# Reading the interface between a minibinder and HuvX

Target, the heme utilization protein HuvX: MVEKQSHLANLAAYMQTNPEELLEKIAQDHHVTLTQVIQALPGAKIVDGSHFDAIWDEVTTWGEVLFLIHTGDVIAEISGELPSGSHSQKYFNLRHQKGLSGHIKAEHCQHIAFIERNFMKMSTASMIFLNHMGQAMFKIFVGRDEKHQLKADQLEKFRALAKKIN

Starting binder, 72 residues: MRKTPQEILREAAERVLKKDFKGEGLPLAAVFYFEELSPEEKREIVAEVRAKVAETGDENLESLLKLFERRL

Predicted starting complex, target first:
């Protein structure tokens, strides 16, 4: 308990001086989970994974977003509309379509984090879906326009969603 | 014939310069390949990217350079 609180204070201080460092690198270097890093990130909003459906369904209405899978073995990006899904046989089954398709164990989602931060001298806004091991299942980023800026309509919706969900 | 980490990193730097990326996937991959390099190889890549930053003044490429420099 005391060691974890000291660790979180160290993380917050580190992130204040390294605001654009990769969150996964911070987790690795400090021997903590990604969830713990996000908990120490100023301005991040973390909600319970029970909001999975409400958040997913809202984002299906935003148009083209960036879906990212980042594991130790896979980095994959899929640009496109987020497909609808439905629960069956312990999976959230994505509607069959071109682009992103598949099956997600939504019940494994413990937390969903809303994060706005600068990275690579660019504004970013993302939702990170976190499992019970404190690892990212996947991330959904607000898309970019032709000028490499966040799509203003999606950013507005991102912020409204983050404010609405509790 | 498989691409070397150095070839992948040089391509990543060019994509950053051309704005041929949409999210954090490209810089994530670049950092992972950079960390696999020997110290001499890391210094070589940093020198190459630093020269390209000096030539172009590109802020995104400069940010990638700083990520690499922290891992020297």
């Amino acid at each position: 308990m005391v060691e974890k609180q000291s660790h979180l204070a160290n993380l917050a201080a580190y992130m204040q001086t390294n605001p654009e460092e990769l969150l996964e690198k911070i987790a690795q270097d400090h021997h903590v989970t990604l969830t713990q890093v996000i908990q120490a990130l100023p301005g991040a909003k973390i909600v319970d994974g029970s909001h999975f459906d409400a958040i997913w369904d809202e984002v299906t209405t935003w148009g083209e977003v960036l879906f990212l899978i980042h594991t130790g073995d896979v980095i994959a990006e899929i640009s496109g509309e987020l497909p609808s899904g439905s629960h069956s046989q312990k999976y959230f089954n994505l509607r069959h379509q071109k682009g992103l398709s598949g099956h997600i164990k939504a019940e494994h989602c413990q937390h969903i984090a809303f994060i706005e931060r600068n990275f690579m001298k660019m504004s970013t806004a993302s939702m990170i879906f976190l499992n019970h091991m404190g690892q990212a299942m996947f991330k959904i980023f607000v898309g970019r326009d032709e000028k490499h800026q966040l799509k203003a309509d999606q950013l507005e919706k991102f912020r409204a969603l983050a404010k609405k969900i509790n | 014939m498989r691409k070397t980490p150095q070839e992948i990193l040089r391509e990543a730097a060019e994509r950053v310069l051309k704005k041929d990326f949409k999210g954090e996937g490209l810089p994530l991959a670049a950092v992972f390949y950079f960390e696999e390099l020997s110290p001499e190889e890391k210094r070589e890549i940093v020198a190459e990217v630093r020269a390209k930053v000096a030539e172009t003044g590109d802020e995104n490429l400069e940010s990638l350079l700083k990520l690499f420099e922290r891992r020297l």

The site on HuvX combines a helical edge (E21, L22, K25), a sheet (L66, H70, E77, K139, F141), a largely hydrophobic stretch from F119 to M122, and a loop bearing R144 and H148. The binder meets it mainly through helix 2, the preceding loop and helix 4.

Every structure and binding verdict here comes from prediction, not measurement. Each round alters the parent sequence, meaning the best design so far. Below, residues belong to the binder unless labelled as the target's.

## The loop and helix 2

Round 1 combines F21W, G23E and L28M. Predicted target engagement improves relative to the parent sequence. In the loop, W21 keeps phenylalanine's contact with target M122 and adds target M120 and H148. G23 only grazes the surface, whereas E23 lies against target L66 and F141, makes a backbone hydrogen bond with target E77 and forms a salt bridge with target R144. On helix 2, the flexible M28 retains target L22 and H70 while reaching target E24 and I75. All three carry forward, though this round cannot divide the credit.

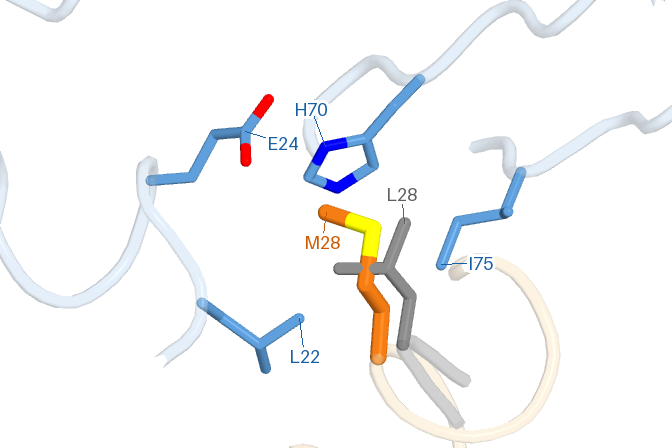
L28M beside target L22, E24, H70 and I75, with the old side chain gray, the new one orange and target residues blue. The close-ups each come from a single predicted structure, whose polar contacts are dashed; the description keeps to bonds found in a majority of the models.

## Helix 4 and its neighbors

Round 2 applies S63G, and predicted binding goes up. Serine rests on target M120, which glycine hardly meets, and E62 gains contact with target K121. Glycine usually destabilizes helices, but here it may let helix 4 settle more comfortably against the target. G63 is kept.

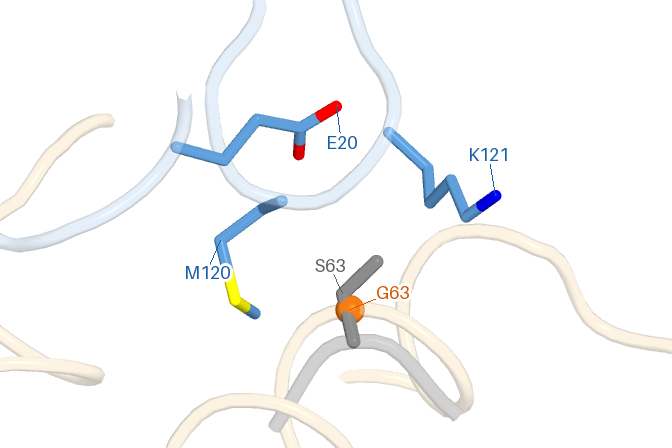
S63G near target E20, M120 and K121.

Round 3 brings V31Y, G63Y and L64V. Judged against the parent sequence, they greatly diminish predicted binding. In the parent, V31 touches target L22, while G63 and L64 face target M120. The variant cannot be placed reliably, so crowding by the tyrosines is only a guess.

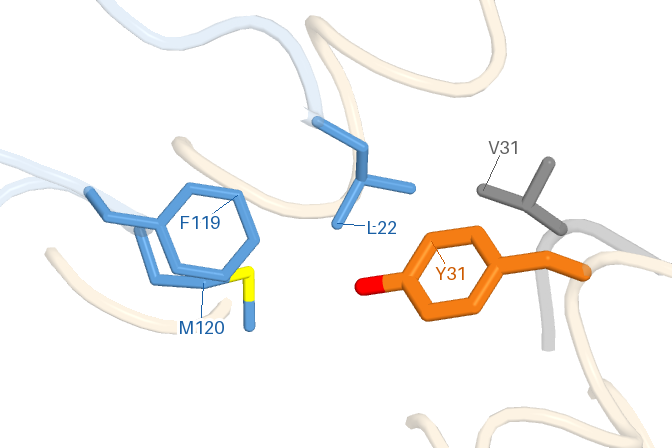
V31Y laid onto the parent's pose, near target L22, F119 and M120.

Round 4 tries R70Y. Modelled engagement is comparable to the parent's. Arginine's salt bridge with target E21 gives way to tyrosine packing against target N18, E20 and E21, apparently an even trade. R70 stays.

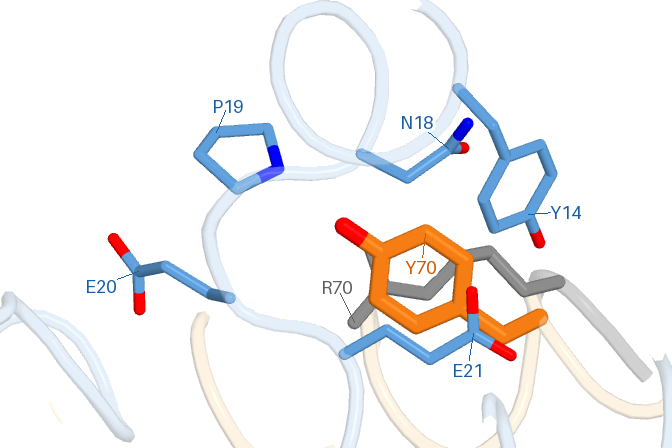
R70Y beside target N18, E20 and E21.

## Around the target's sheet

Round 5 applies E24N to helix 2, and predicted binding drops sharply. Despite nearby negative charge from target E24, the binder's glutamate pairs with target K139 and fits against target L68, F119 and F141. Asparagine retains only the backbone bond to target E77 and contact with target F141, suggesting that charge, reach or both matter.

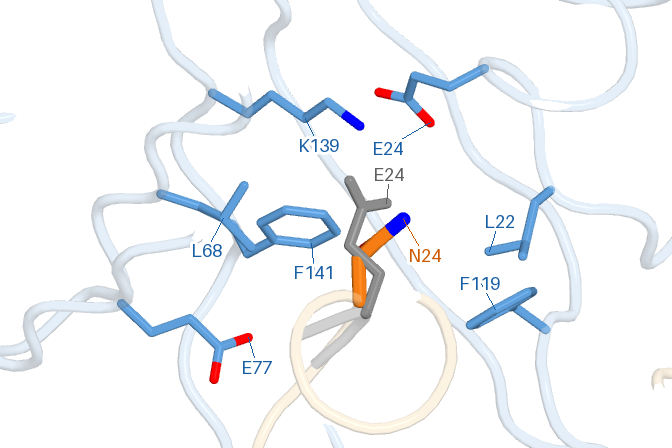
E24N among target L68, E77, K139 and F141.

Round 6 combines K22D, L26K and E62W. Against the parent sequence, they give far weaker predicted binding. K22 leans on target L66 and E77 and hydrogen-bonds to target S79. D22 instead makes a backbone bond with target R144 and puts negative charge near target E77, which loses its bond to E23. Position 26 remains peripheral, and W62 gives up target K121. Repulsion is plausible, but no substitution is isolated.

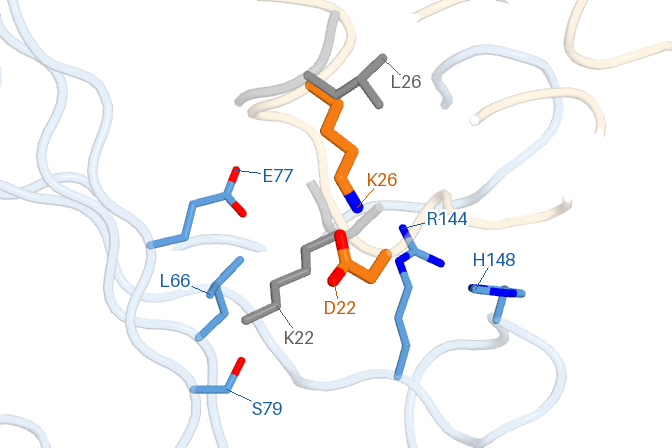
K22D and L26K near target L66, E77, S79 and R144.

Round 7 tests K19N in the loop. Its effect on predicted engagement is negligible. Either side chain touches target H148, so lysine's charge seems dispensable. The parent is retained.

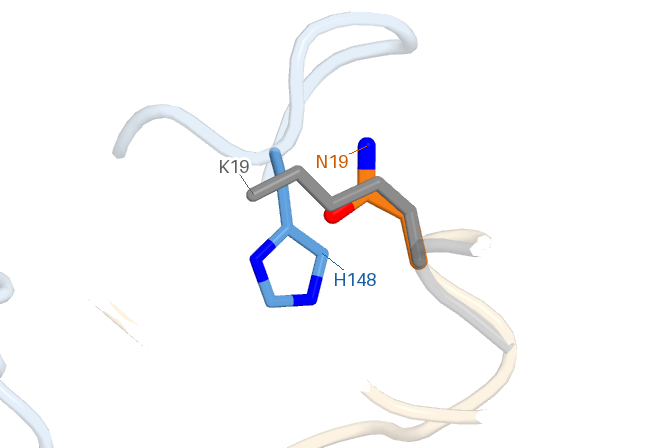
K19N beside target H148.

Round 8 applies E24A, and computed binding falls steeply. The backbone bond to target E77 survives, but the packing and the salt bridge with target K139 vanish. Backbone contact alone appears insufficient.

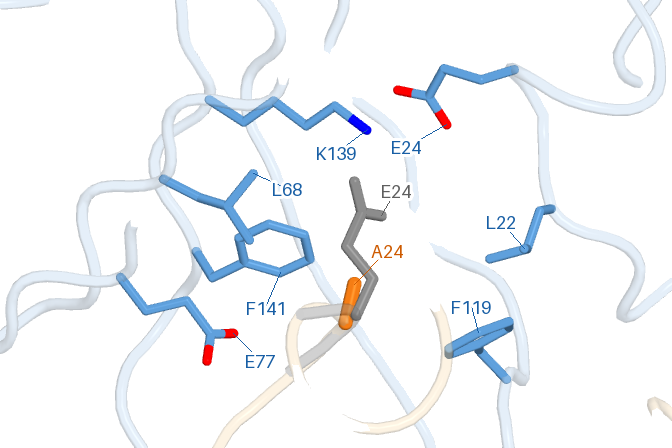
E24A among target L68, E77, K139 and F141.

Round 9 joins V16M, E24R and L67F. Judged against the parent, they greatly reduce predicted binding. V16 and L67 ordinarily touch target M120 and F119, respectively, but this variant has no dependable pose. Arginine facing target K139 could be repulsive, although either enlarged hydrophobic residue might also interfere.

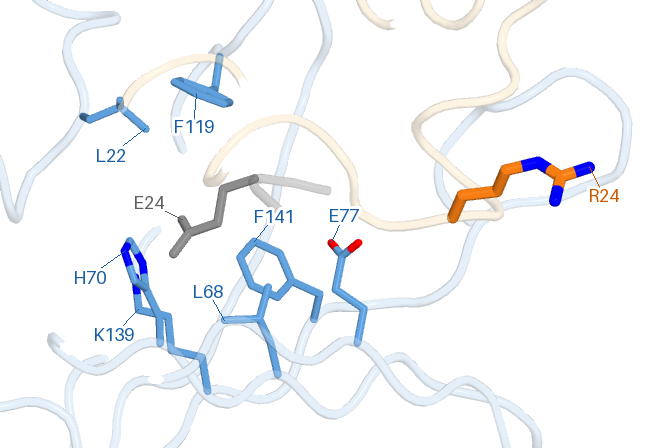
E24R laid onto the parent's pose, near target E77, K139 and F141.

## The loop and its flanking helices

Round 10 tries E23Q. Predicted engagement is reduced relative to the parent. Glutamine preserves packing against target L66 and F141 and bonds to the backbone of target V142, but loses the bond to target E77 and the salt bridge with target R144. Similar shape apparently cannot replace the charge.

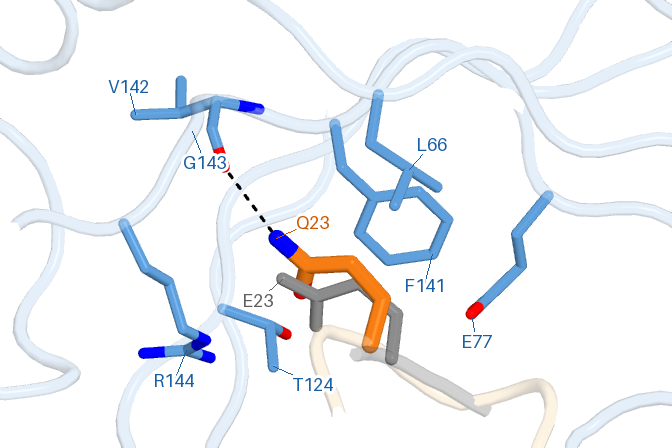
E23Q among target L66, F141, V142 and R144.

Round 11 applies V16W to helix 1, and predicted binding goes far down. Valine sits against target M120, and tryptophan may be too bulky for that space. Without a trustworthy pose, this remains an inference.

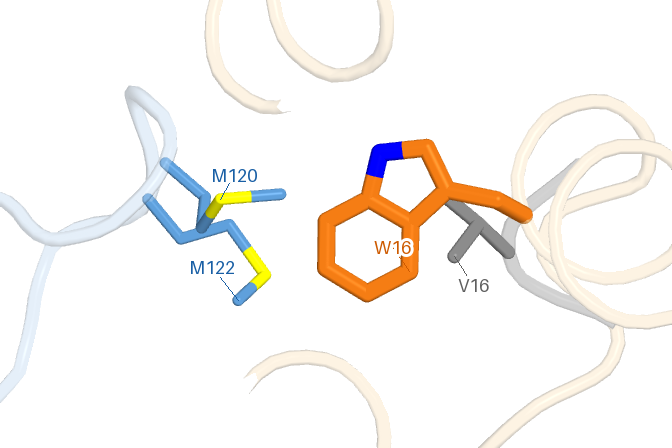
V16W near target M120 and M122.

Round 12 makes the reversion E23G. Compared with the parent sequence, it weakens predicted binding. Glycine surrenders the packing, the bond to target E77 and the pairing with target R144. This isolates one part of round 1 and supports a contribution from E23 itself.

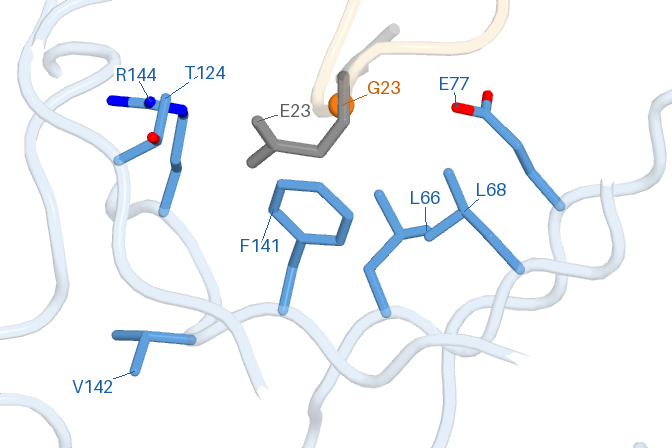
E23G near target L66, E77, F141 and R144.

Round 13 combines E23S, E24D and N60H. Modelled engagement is greatly reduced. S23 hydrogen-bonds to target E77 but loses target R144. D24 keeps its charge yet loses target K139, probably because aspartate is one carbon shorter. On helix 4, H60 keeps the bond to the backbone of target M120 and adds contact with target K121 and M122. The separate effects are unresolved.

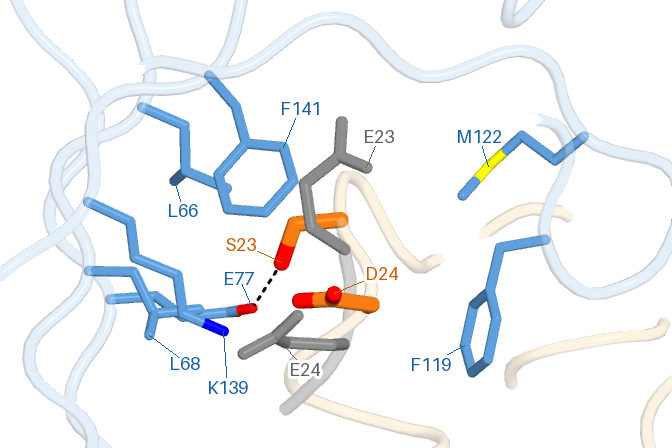
E24D and E23S among target E77, F119, K139 and F141.

Round 14 applies K22A, and predicted binding stays flat. Alanine gives up packing against target L66 and E77 and the bond to target S79, so visible contacts need not be valuable ones. Simply losing lysine is therefore unlikely to explain round 6. The parent keeps K22.

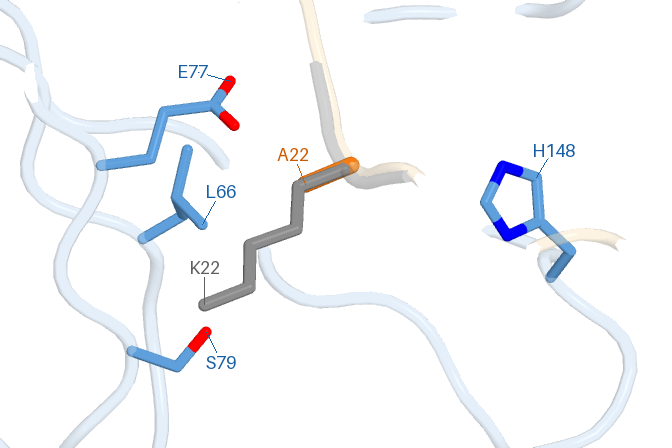
K22A near target L66, E77 and S79.

Round 15 tests E23S alone. Judged against the parent, it gives much weaker predicted binding. Serine contacts target E77 and F141 but loses target L66 and R144, while E24 packs less against target K139. This could account for much of round 13, though the contacts do not clearly explain why serine fares worse than glycine.

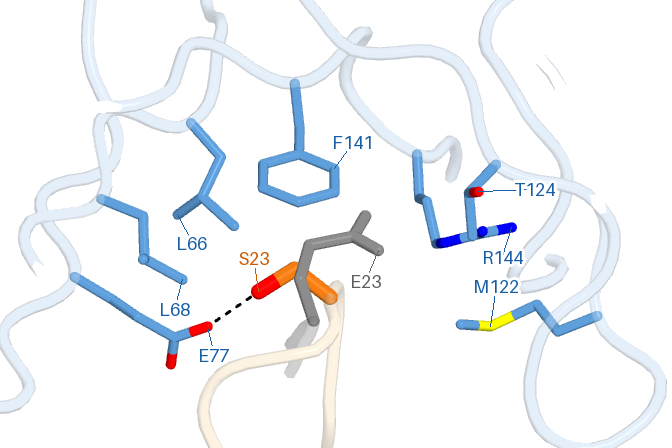
E23S near target L66, E77, F141 and R144.

## Around target M120

Round 16 tries N60Q. Predicted engagement is comparable to the parent's. Both amides hydrogen-bond to the backbone of target M120, and the longer glutamine also reaches that of target K121, without evident benefit. N60 stays.

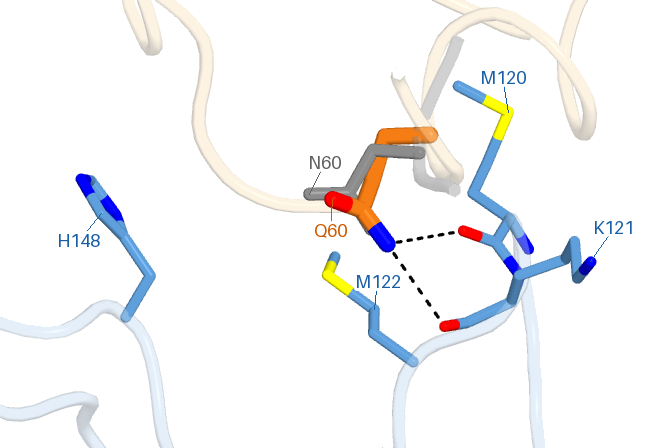
N60Q beside target M120, K121 and M122.

Round 17 applies L64K, and expected binding drops sharply. Leucine offers target M120 a hydrophobic partner, whereas lysine might bury an unpaired charge or disturb the binder's fold. The variant's placement is too uncertain to tell.

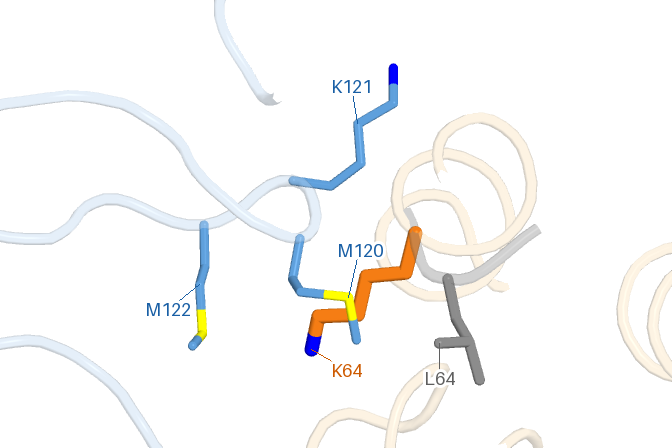
L64K laid onto the parent's pose, near target M120, K121 and M122.

## The target's helical edge

Round 18 places F32N on helix 2. Judged against the parent sequence, it improves predicted binding. F32 touches target I75 in the starting design but has no consistent partner in the parent. Asparagine hydrogen-bonds to target K25, which M28 now also touches. These gains may outweigh the packing lost between E24 and target F119 and between R70 and target E21. N32 is kept.

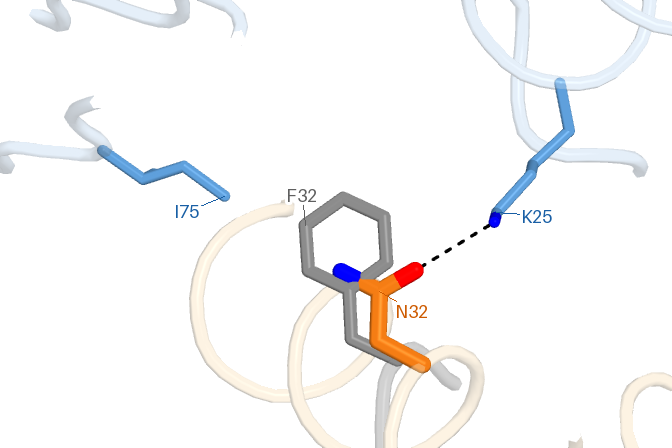
F32N near target K25 and I75.

## The whole interface

The best design carries F21W, G23E, L28M, F32N and S63G. Its interface is confidently modelled, and its predicted binding is far better than the starting binder's.

Final sequence: MRKTPQEILREAAERVLKKDWKEEGLPMAAVNYFEELSPEEKREIVAEVRAKVAETGDENLEGLLKLFERRL

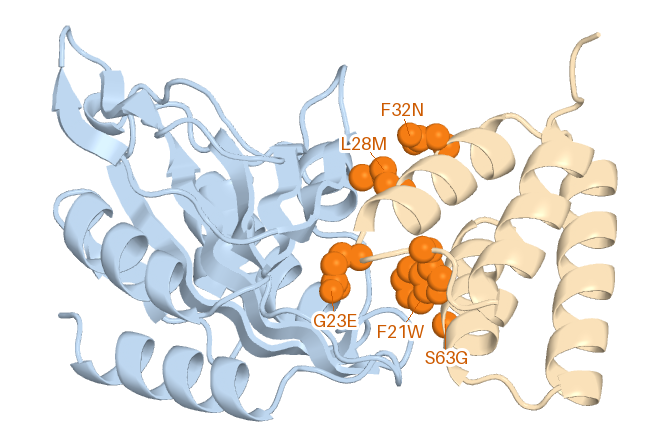
The final complex, with the target pale blue, the binder pale orange and side chains that differ from the start as orange spheres.

Above all, the predictions favor two glutamates: E23 paired with target R144, and E24 with target K139. Both seem to need length as well as charge. Around target M120, the favored arrangement has aliphatic V16 and L64 with tiny G63. A small polar residue at 32 suits target K25. W21 and M28 offer broad packing, though neither is tested alone, and positions 19, 22, 60 and 70 tolerate at least some change.

The predictions argue against shortening or neutralizing either glutamate, placing a large ring at 16 or putting lysine at 64. More tentatively, they discourage an acidic residue at 22, beside target E77.